# Side-chain edits in a minibinder against an Anaerolineae response regulator

The target is a response regulator transcription factor from an Anaerolineae bacterium.

Target sequence: MRIMLADDQDRVRYALRALLAVQTDVEVVAEATSVADMLEKAGDYRPDLILVDWKLPGLAMSAALPALHRLCPGSQIVVLSGTPDARAAATAAGADGFVSKSQPPDRLLDAIHTCQALISLRETAEI

Starting minibinder: MSEKERIKRILRKAGYNSKEDIEEFLEVYDEYFKEHGVYLSDKGIIRMIGDVFISGDYEAAIENVKN

A model of the two together, with the target as the first chain:
Amino acid sequence: MRIMLADDQDRVRYALRALLAVQTDVEVVAEATSVADMLEKAGDYRPDLILVDWKLPGLAMSAALPALHRLCPGSQIVVLSGTPDARAAATAAGADGFVSKSQPPDRLLDAIHTCQALISLRETAEI
Amino acid sequence: MSEKERIKRILRKAGYNSKEDIEEFLEVYDEYFKEHGVYLSDKGIIRMIGDVFISGDYEAAIENVKN
Repeated sequence: MRIMLADDQDRVRYALRALLAVQTDVEVVAEATSVADMLEKAGDYRPDLILVDWKLPGLAMSAALPALHRLCPGSQIVVLSGTPDARAAATAAGADGFVSKSQPPDRLLDAIHTCQALISLRETAEI
Repeated sequence: MSEKERIKRILRKAGYNSKEDIEEFLEVYDEYFKEHGVYLSDKGIIRMIGDVFISGDYEAAIENVKN
């Protein structure tokens, strides 16, 4: 599964990469630090999963997530936030999933495993 | 190699090159060691990276119930 990380905080992205590096069948293919950078790289790399910080600098998520869905209609978009209060707004903006950064990293790993299962089901439909 | 040098190497390999980030992690690790008296595995260090730098949950990092 090919993952893009979109978060402007280096310390968070480094921790995400470290956690993902021990998962089987997972690869970080691109990283972005702004909405503009994310949109460009999403079109180029076409990731299976985009992990995007709710406060990523640039265009508001209410515009950015629909633009991502148009660029990468097969991609799953999971929003990360330091507060759980953003869940409703992220869902309204078009997120496929939401993970609070204040919860244990196991919640993120659960979201990743769910996405792996969804991709596996889609691949069997392509014959 | 000392335990702190092993931890610094793991942190730098993950991308943590700032003195501030390394010292923040080592302060949390020192409290963990003070409480438990045992060294973490590499997997335990990676879990603590998540607790410190993603969650900001130092209490969970110090308790570290999963290595």

All structures and effects on binding described here come from computation, and none has been measured.

## The loop and helix 2

The first mutant carries the binder edits Tyr16→Phe/Glu24→Asp/Gly50→Asn. In the template (the best design so far), loop residue Tyr16 hydrogen-bonds to the backbone of target Arg11 and Ala15 and lies against Tyr14. Glu24 in helix 2 forms a salt bridge with target Arg11, and Gly50 in helix 3 grazes target Leu19 and Pro105. The predicted effect is negative, and no reliable binding position emerges. Losing a hydroxyl, shortening the acid and crowding position 50 could each contribute.

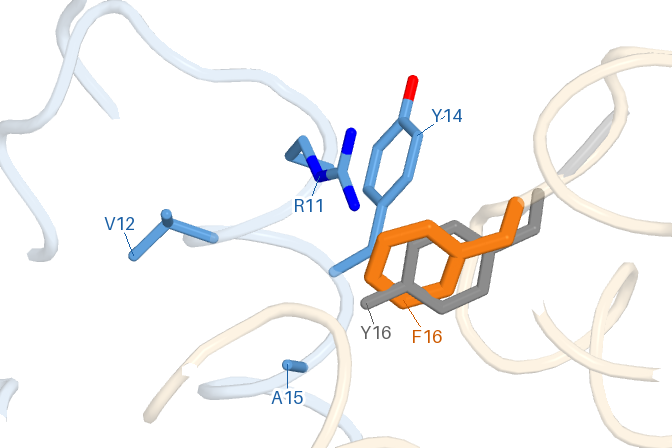
Tyr16→Phe, overlaid on the template's pose near target Arg11, Tyr14 and Ala15, with the old side chain gray, the new one orange and target residues blue. Only one of the repeated predictions is pictured each time, with dashes for its possible hydrogen bonds; the text counts only contacts that most of the models share.

Gly15→Trp changes a loop residue that only brushes target Tyr14. This mutant is a poorer predicted binder and cannot be placed with confidence. The loop may need the backbone freedom of glycine.

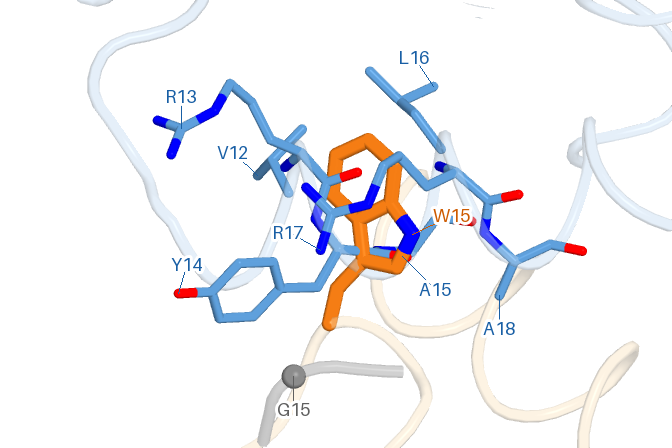
Gly15→Trp, overlaid on the template's pose near target Tyr14 and Arg17.

Tyr16→Met/Asp21→Gln/Ile54→Tyr alters the loop tyrosine, a helix 2 acid paired with target Arg11, and a helix 3 residue resting on target Ala15, Leu16 and Lys101. The predicted effect is negative, with an uncertain pose. Methionine lacks the hydroxyl and glutamine the charge, so the grip around Arg11 may suffer.

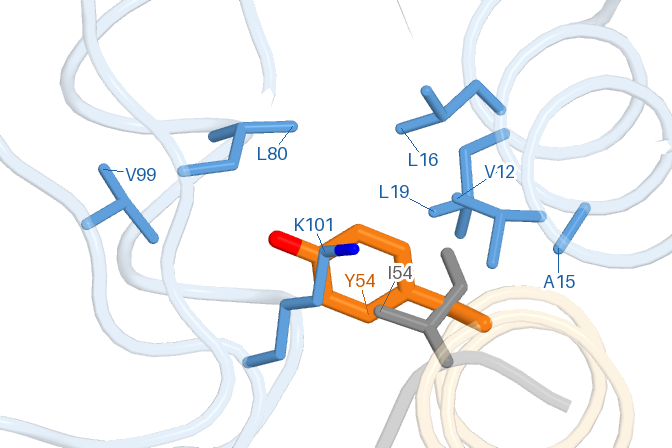
Ile54→Tyr near target Ala15, Leu16 and Lys101.

## Helix 3 and supporting positions

Tyr16→Phe/Glu24→Phe/Ile46→Leu/Ile54→Leu revisits positions 16, 24 and 54 and adds Ile46, which sits on target Ala18 and Leu19. Predicted binding is essentially unchanged. Phe16 keeps the tyrosine's packing without its hydrogen bonds, Phe24 makes no lasting contact, and binder Ala14 loses its backbone bond to target Arg17. Leu46 shifts to target Ala18 and Val22, while Leu54 retains Leu16 and Lys101. Rearranged nonpolar packing may offset the polar losses. The template stays.

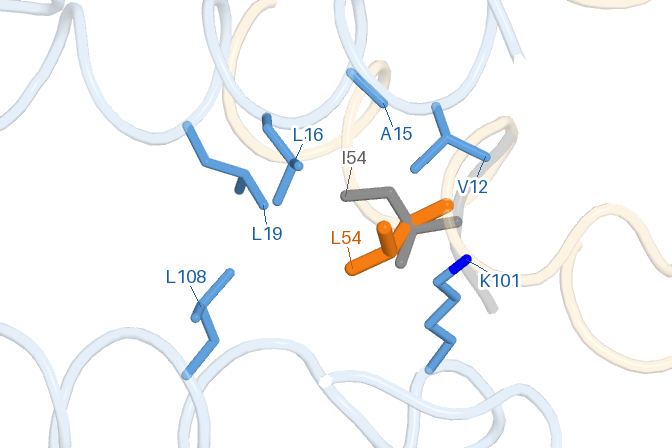
Ile54→Leu near target Leu16 and Lys101.

Asn17→Thr/Asp42→Glu/Ile54→Tyr combines loop and helix 3 residues that lack steady target contacts with the isoleucine on target Ala15, Leu16 and Lys101. The predicted effect is strongly positive, and this mutant becomes the template. Tyr54 leaves Ala15 but reaches target Pro105 and Leu108, while Thr17 and Glu42 stay off the interface. The ring may cover more nonpolar surface, although it also appeared in a poorer mutant and cannot be credited alone.

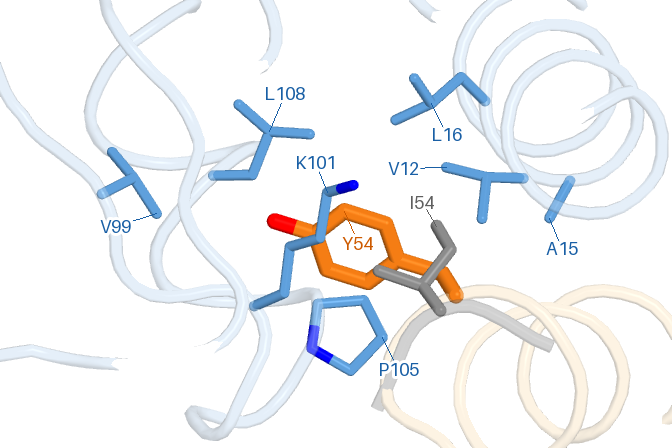
Ile54→Tyr near target Leu16, Lys101, Pro105 and Leu108.

Ile7→Val trims a helix 1 residue with no persistent target contact. The result is a better predicted binder and is carried forward. Val7 makes no such contact either, so the interface does not explain the gain.

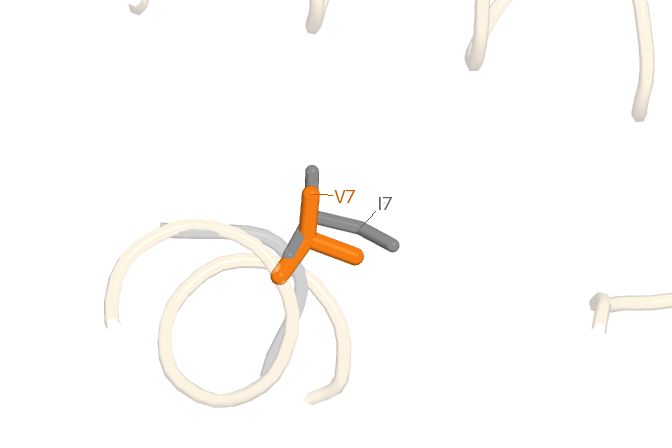
Ile7→Val, with no target residue near enough to be drawn.

Glu42→Asp/Met48→Gln/Gly50→Ala/Tyr54→Ile lies wholly in helix 3. Glu42 and Met48 have no steady target partners, Gly50 skims target Leu19 and Pro105, and Tyr54 meets Leu16, Lys101, Pro105 and Leu108. The predicted effect is strongly negative, and no dependable complex is obtained. Replacing methionine with polar glutamine might disturb the binder's own packing, but the cause is not isolated.

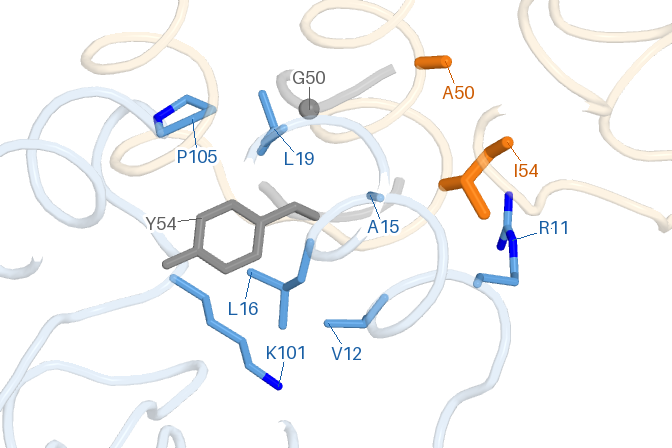
Tyr54→Ile/Gly50→Ala, overlaid on the template's pose near target Leu16, Leu19, Lys101 and Pro105.

Gly50→Ala/Asp51→Met/Tyr54→Ile repeats two of those edits and replaces Asp51, which has only glancing contact with target Pro105. This mutant is a better predicted binder and becomes the template. Ala50 packs against target Leu19 and Pro105, Met51 against Pro105, and Ile54 against Val12, Ala15, Leu16 and Lys101. Binder Ser55 now leans on target Ser102 and loses its hydrogen bond to Gln103. A methyl group and a methionine plausibly suit this nonpolar patch better than glycine and a charged aspartate. The preceding loss therefore probably involves position 42 or 48, or the absence of Met51.

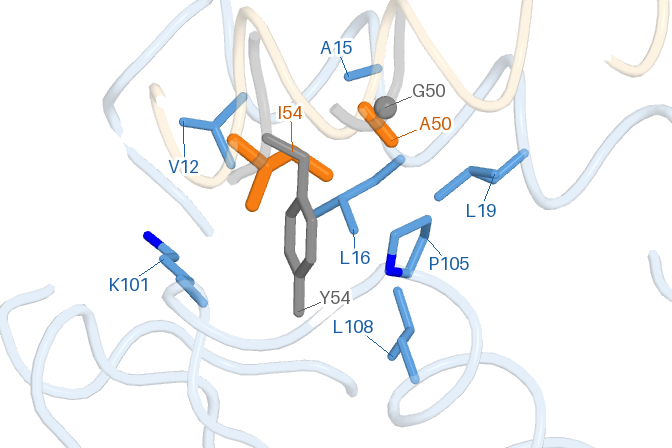
Tyr54→Ile/Gly50→Ala near target Val12, Leu16, Leu19 and Pro105.

Ile46→Ala/Ile49→Phe/Ser55→Pro changes residues lying on target Ala18 and Leu19, on Ala15, and on Ser102, respectively. A much poorer predicted binder results, with no trustworthy pose. Alanine gives up nonpolar bulk, phenylalanine may not fit over Ala15, and proline may distort helix 3.

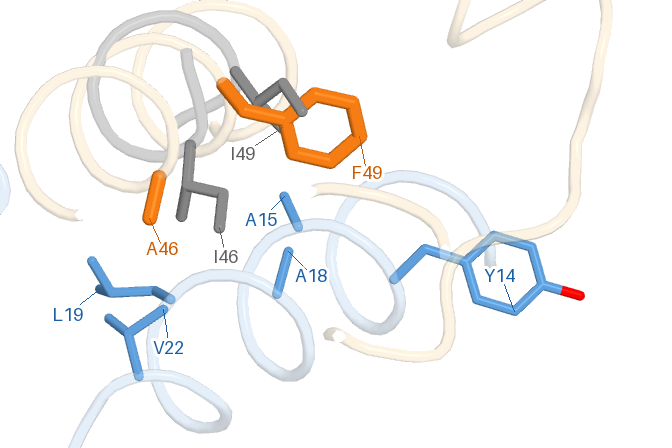
Ile46→Ala/Ile49→Phe near target Ala15, Ala18 and Leu19.

## Around target Arg11 and residues 101–106

Asp21→Gly/Glu24→Ser/Met51→Glu/Phe53→Tyr replaces the acids paired with target Arg11, the methionine on Pro105, and the helix 3 ring that rests on Arg11. The predicted effect is sharply negative, and the binder's placement is uncertain. Likely costs include leaving Arg11 without acidic partners and returning a charge to the nonpolar Pro105 contact.

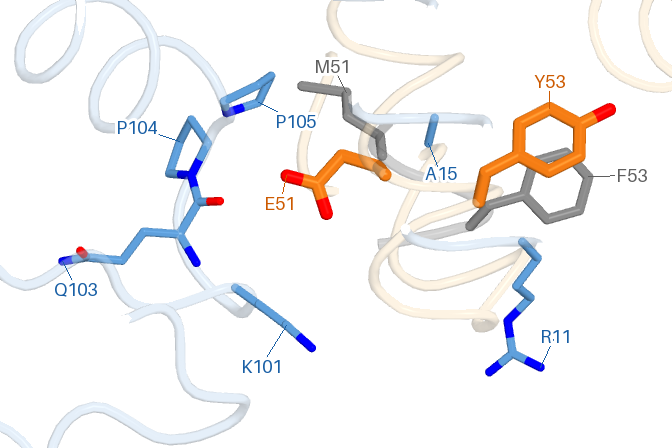
Phe53→Tyr/Met51→Glu near target Arg11 and Pro105.

Ser55→Gln lengthens the side chain that touches target Ser102. The predicted effect is neutral, and the template is kept. Gln55 preserves the contact and adds a hydrogen bond to the Ser102 backbone. That bond may yield little because it replaces bonds to water.

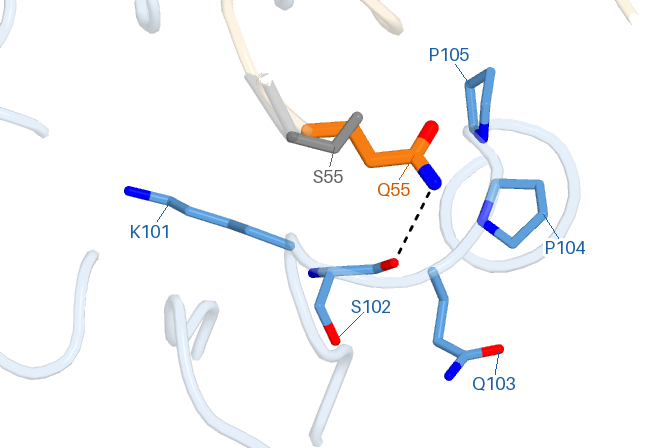
Ser55→Gln near target Ser102 and Gln103.

Asp21→Thr/Glu24→Asp/Arg47→Asn edits the acids at target Arg11 and the helix 3 arginine that forms a salt bridge with target Asp106. This is a far poorer predicted binder. Thr21 still hydrogen-bonds to Arg11, but Asp24 no longer holds it, and Asn47 merely skirts target Leu19 and Pro105. Binder Lys66 pairs with Asp106 instead, apparently without making up for the lost charge pairs.

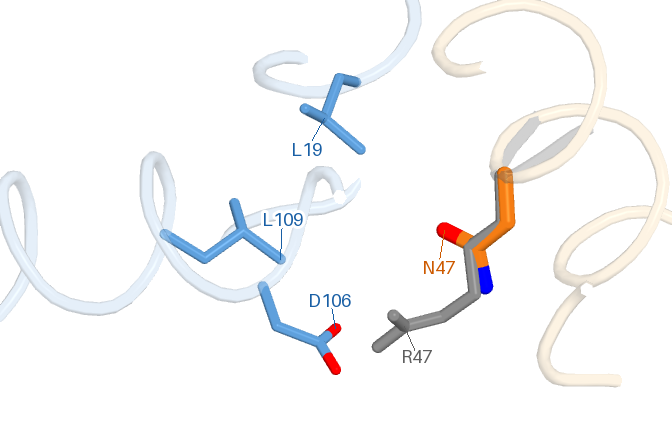
Arg47→Asn near target Leu19 and Asp106.

Ser18→Lys/Gly44→Glu/Ser55→Gln/Glu63→Lys combines the edit beside target Ser102 with changes in the loop, helix 3 and helix 4, at positions without stable target contacts. The predicted effect is positive, making this the new template. Gln55 bonds to the Ser102 backbone and also packs on target Gln103, while the other new residues remain off the interface. Since Gln55 alone was neutral, the gain probably depends on the other edits, perhaps through helix stability or overall charge.

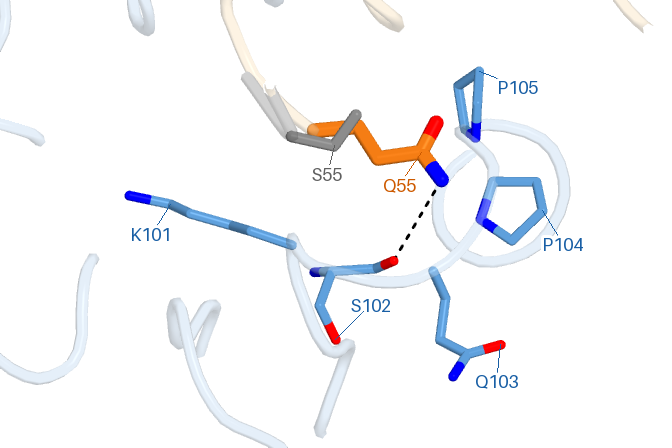
Ser55→Gln beside target Ser102, Gln103 and Pro104.

## The loop and helix 3 together

Gly15→Phe/Tyr16→Phe/Met51→Ile/Gln55→Ile alters the glycine grazing target Tyr14 and Arg17, the methionine on Pro105, and the tyrosine and glutamine that bond to the target backbone. The predicted effect is strongly negative. Phe15 packs on target Tyr14 and Arg17, Phe16 on Arg11, Tyr14 and Ala15, Ile51 on Pro105, and Ile55 on Ser102 and Pro104. The hydrogen bonds from positions 16 and 55 are gone, yet Phe16 was tolerated in an earlier combination, so strain from replacing Gly15 may also matter.

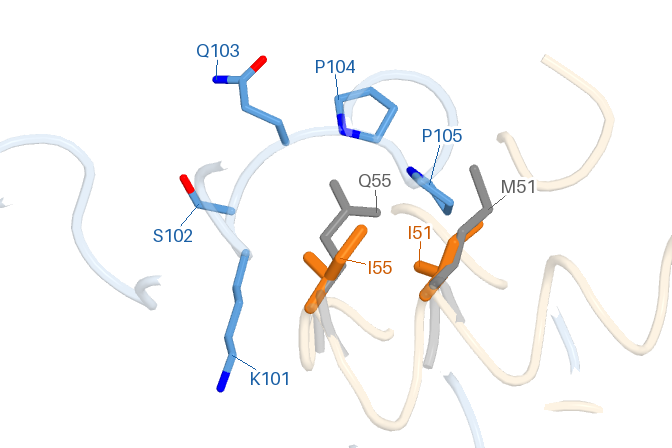
Gln55→Ile/Met51→Ile near target Ser102, Pro104 and Pro105.

Ala14→Leu/Gly15→Ala/Ala50→Met enlarges the helix 1 residue whose backbone bonds to target Arg17, the adjoining glycine, and the alanine on target Leu19 and Pro105. The mutant is a much poorer predicted binder and has no well-defined pose. Methionine may overfill the space at position 50, and even alanine may restrict the loop at position 15.

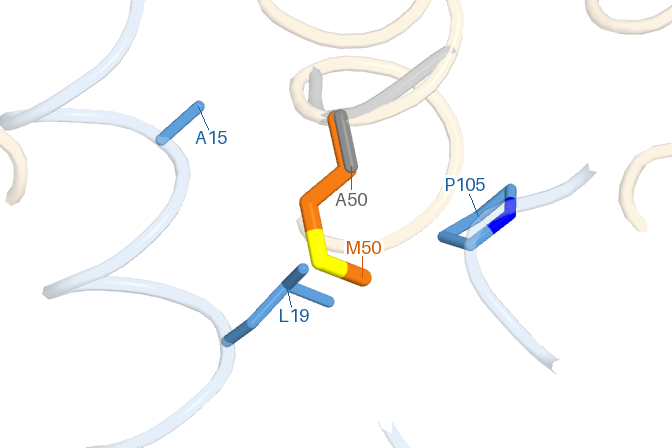
Ala50→Met, overlaid on the template's pose near target Ala15, Leu19 and Pro105.

Asp21→Ser/Arg47→Gln/Asn67→Arg changes the partners of target Arg11 and Asp106, along with the terminal residue that lightly touches Asp106. The predicted effect is large and negative, with no reliable placement. Neutral side chains cannot form the original salt bridges, and an arginine at the chain's end seems not to compensate.

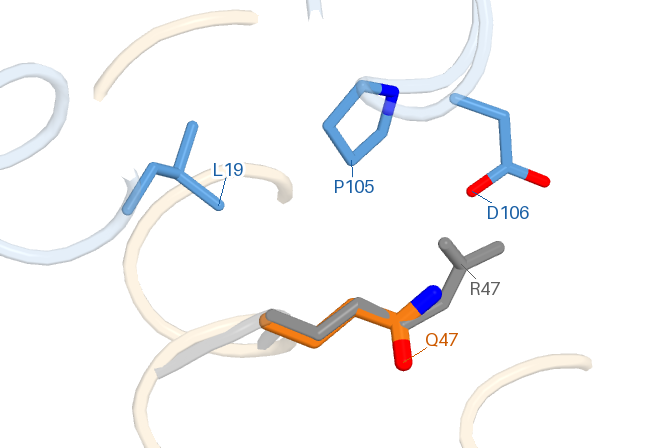
Arg47→Gln near target Leu19, Pro105 and Asp106.

## The interface as a whole

The best design is the template produced by Ser18→Lys/Gly44→Glu/Ser55→Gln/Glu63→Lys, which also carries Ile7→Val/Asn17→Thr/Asp42→Glu/Gly50→Ala/Asp51→Met. It is a far better predicted binder than the starting design, and its interface is modelled with confidence.

Final sequence: MSEKERVKRILRKAGYTKKEDIEEFLEVYDEYFKEHGVYLSEKEIIRMIAMVFIQGDYEAAIKNVKN

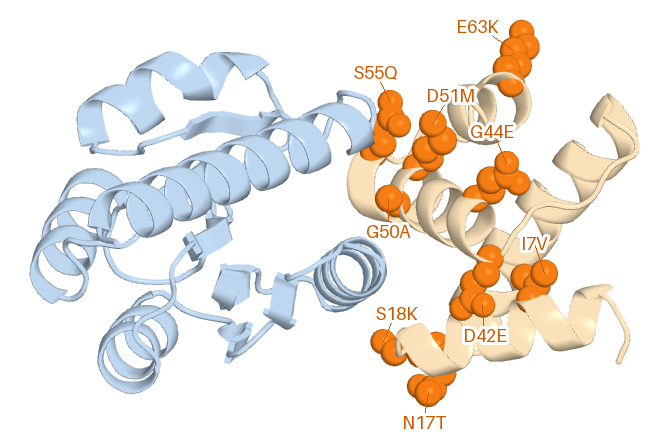
The final complex, with the target pale blue, the binder pale orange and side chains that differ from the start as orange spheres.

The predictions favor a nonpolar face on binder helix 3. Ile46 and Ile49 cover target Ala15, Ala18 and Leu19, a small Ala50 fits against Leu19 and Pro105, and Met51 adds packing on Pro105. Position 54 takes a large, mostly nonpolar side chain against target Leu16 and Lys101, with isoleucine and tyrosine each appearing in an improved design.

Around that face, the predictions favor complementary charges and hydrogen bonds. Target Arg11 pairs with binder Asp21 and Glu24 and lies against Phe53, while target Asp106 pairs with Arg47. Binder Tyr16 and Gln55 bond to the target backbone, and the backbone of Ala14 bonds to target Arg17. Tyr16 and Glu24 can be replaced without predicted loss in one combination, and serine serves about as well as glutamine at position 55.

The changes to avoid are replacing Gly15, neutralizing Asp21 or Arg47, and placing anything larger than alanine at position 50. Every mutant with one of these is a poorer predicted binder, although only Gly15→Trp is tested alone.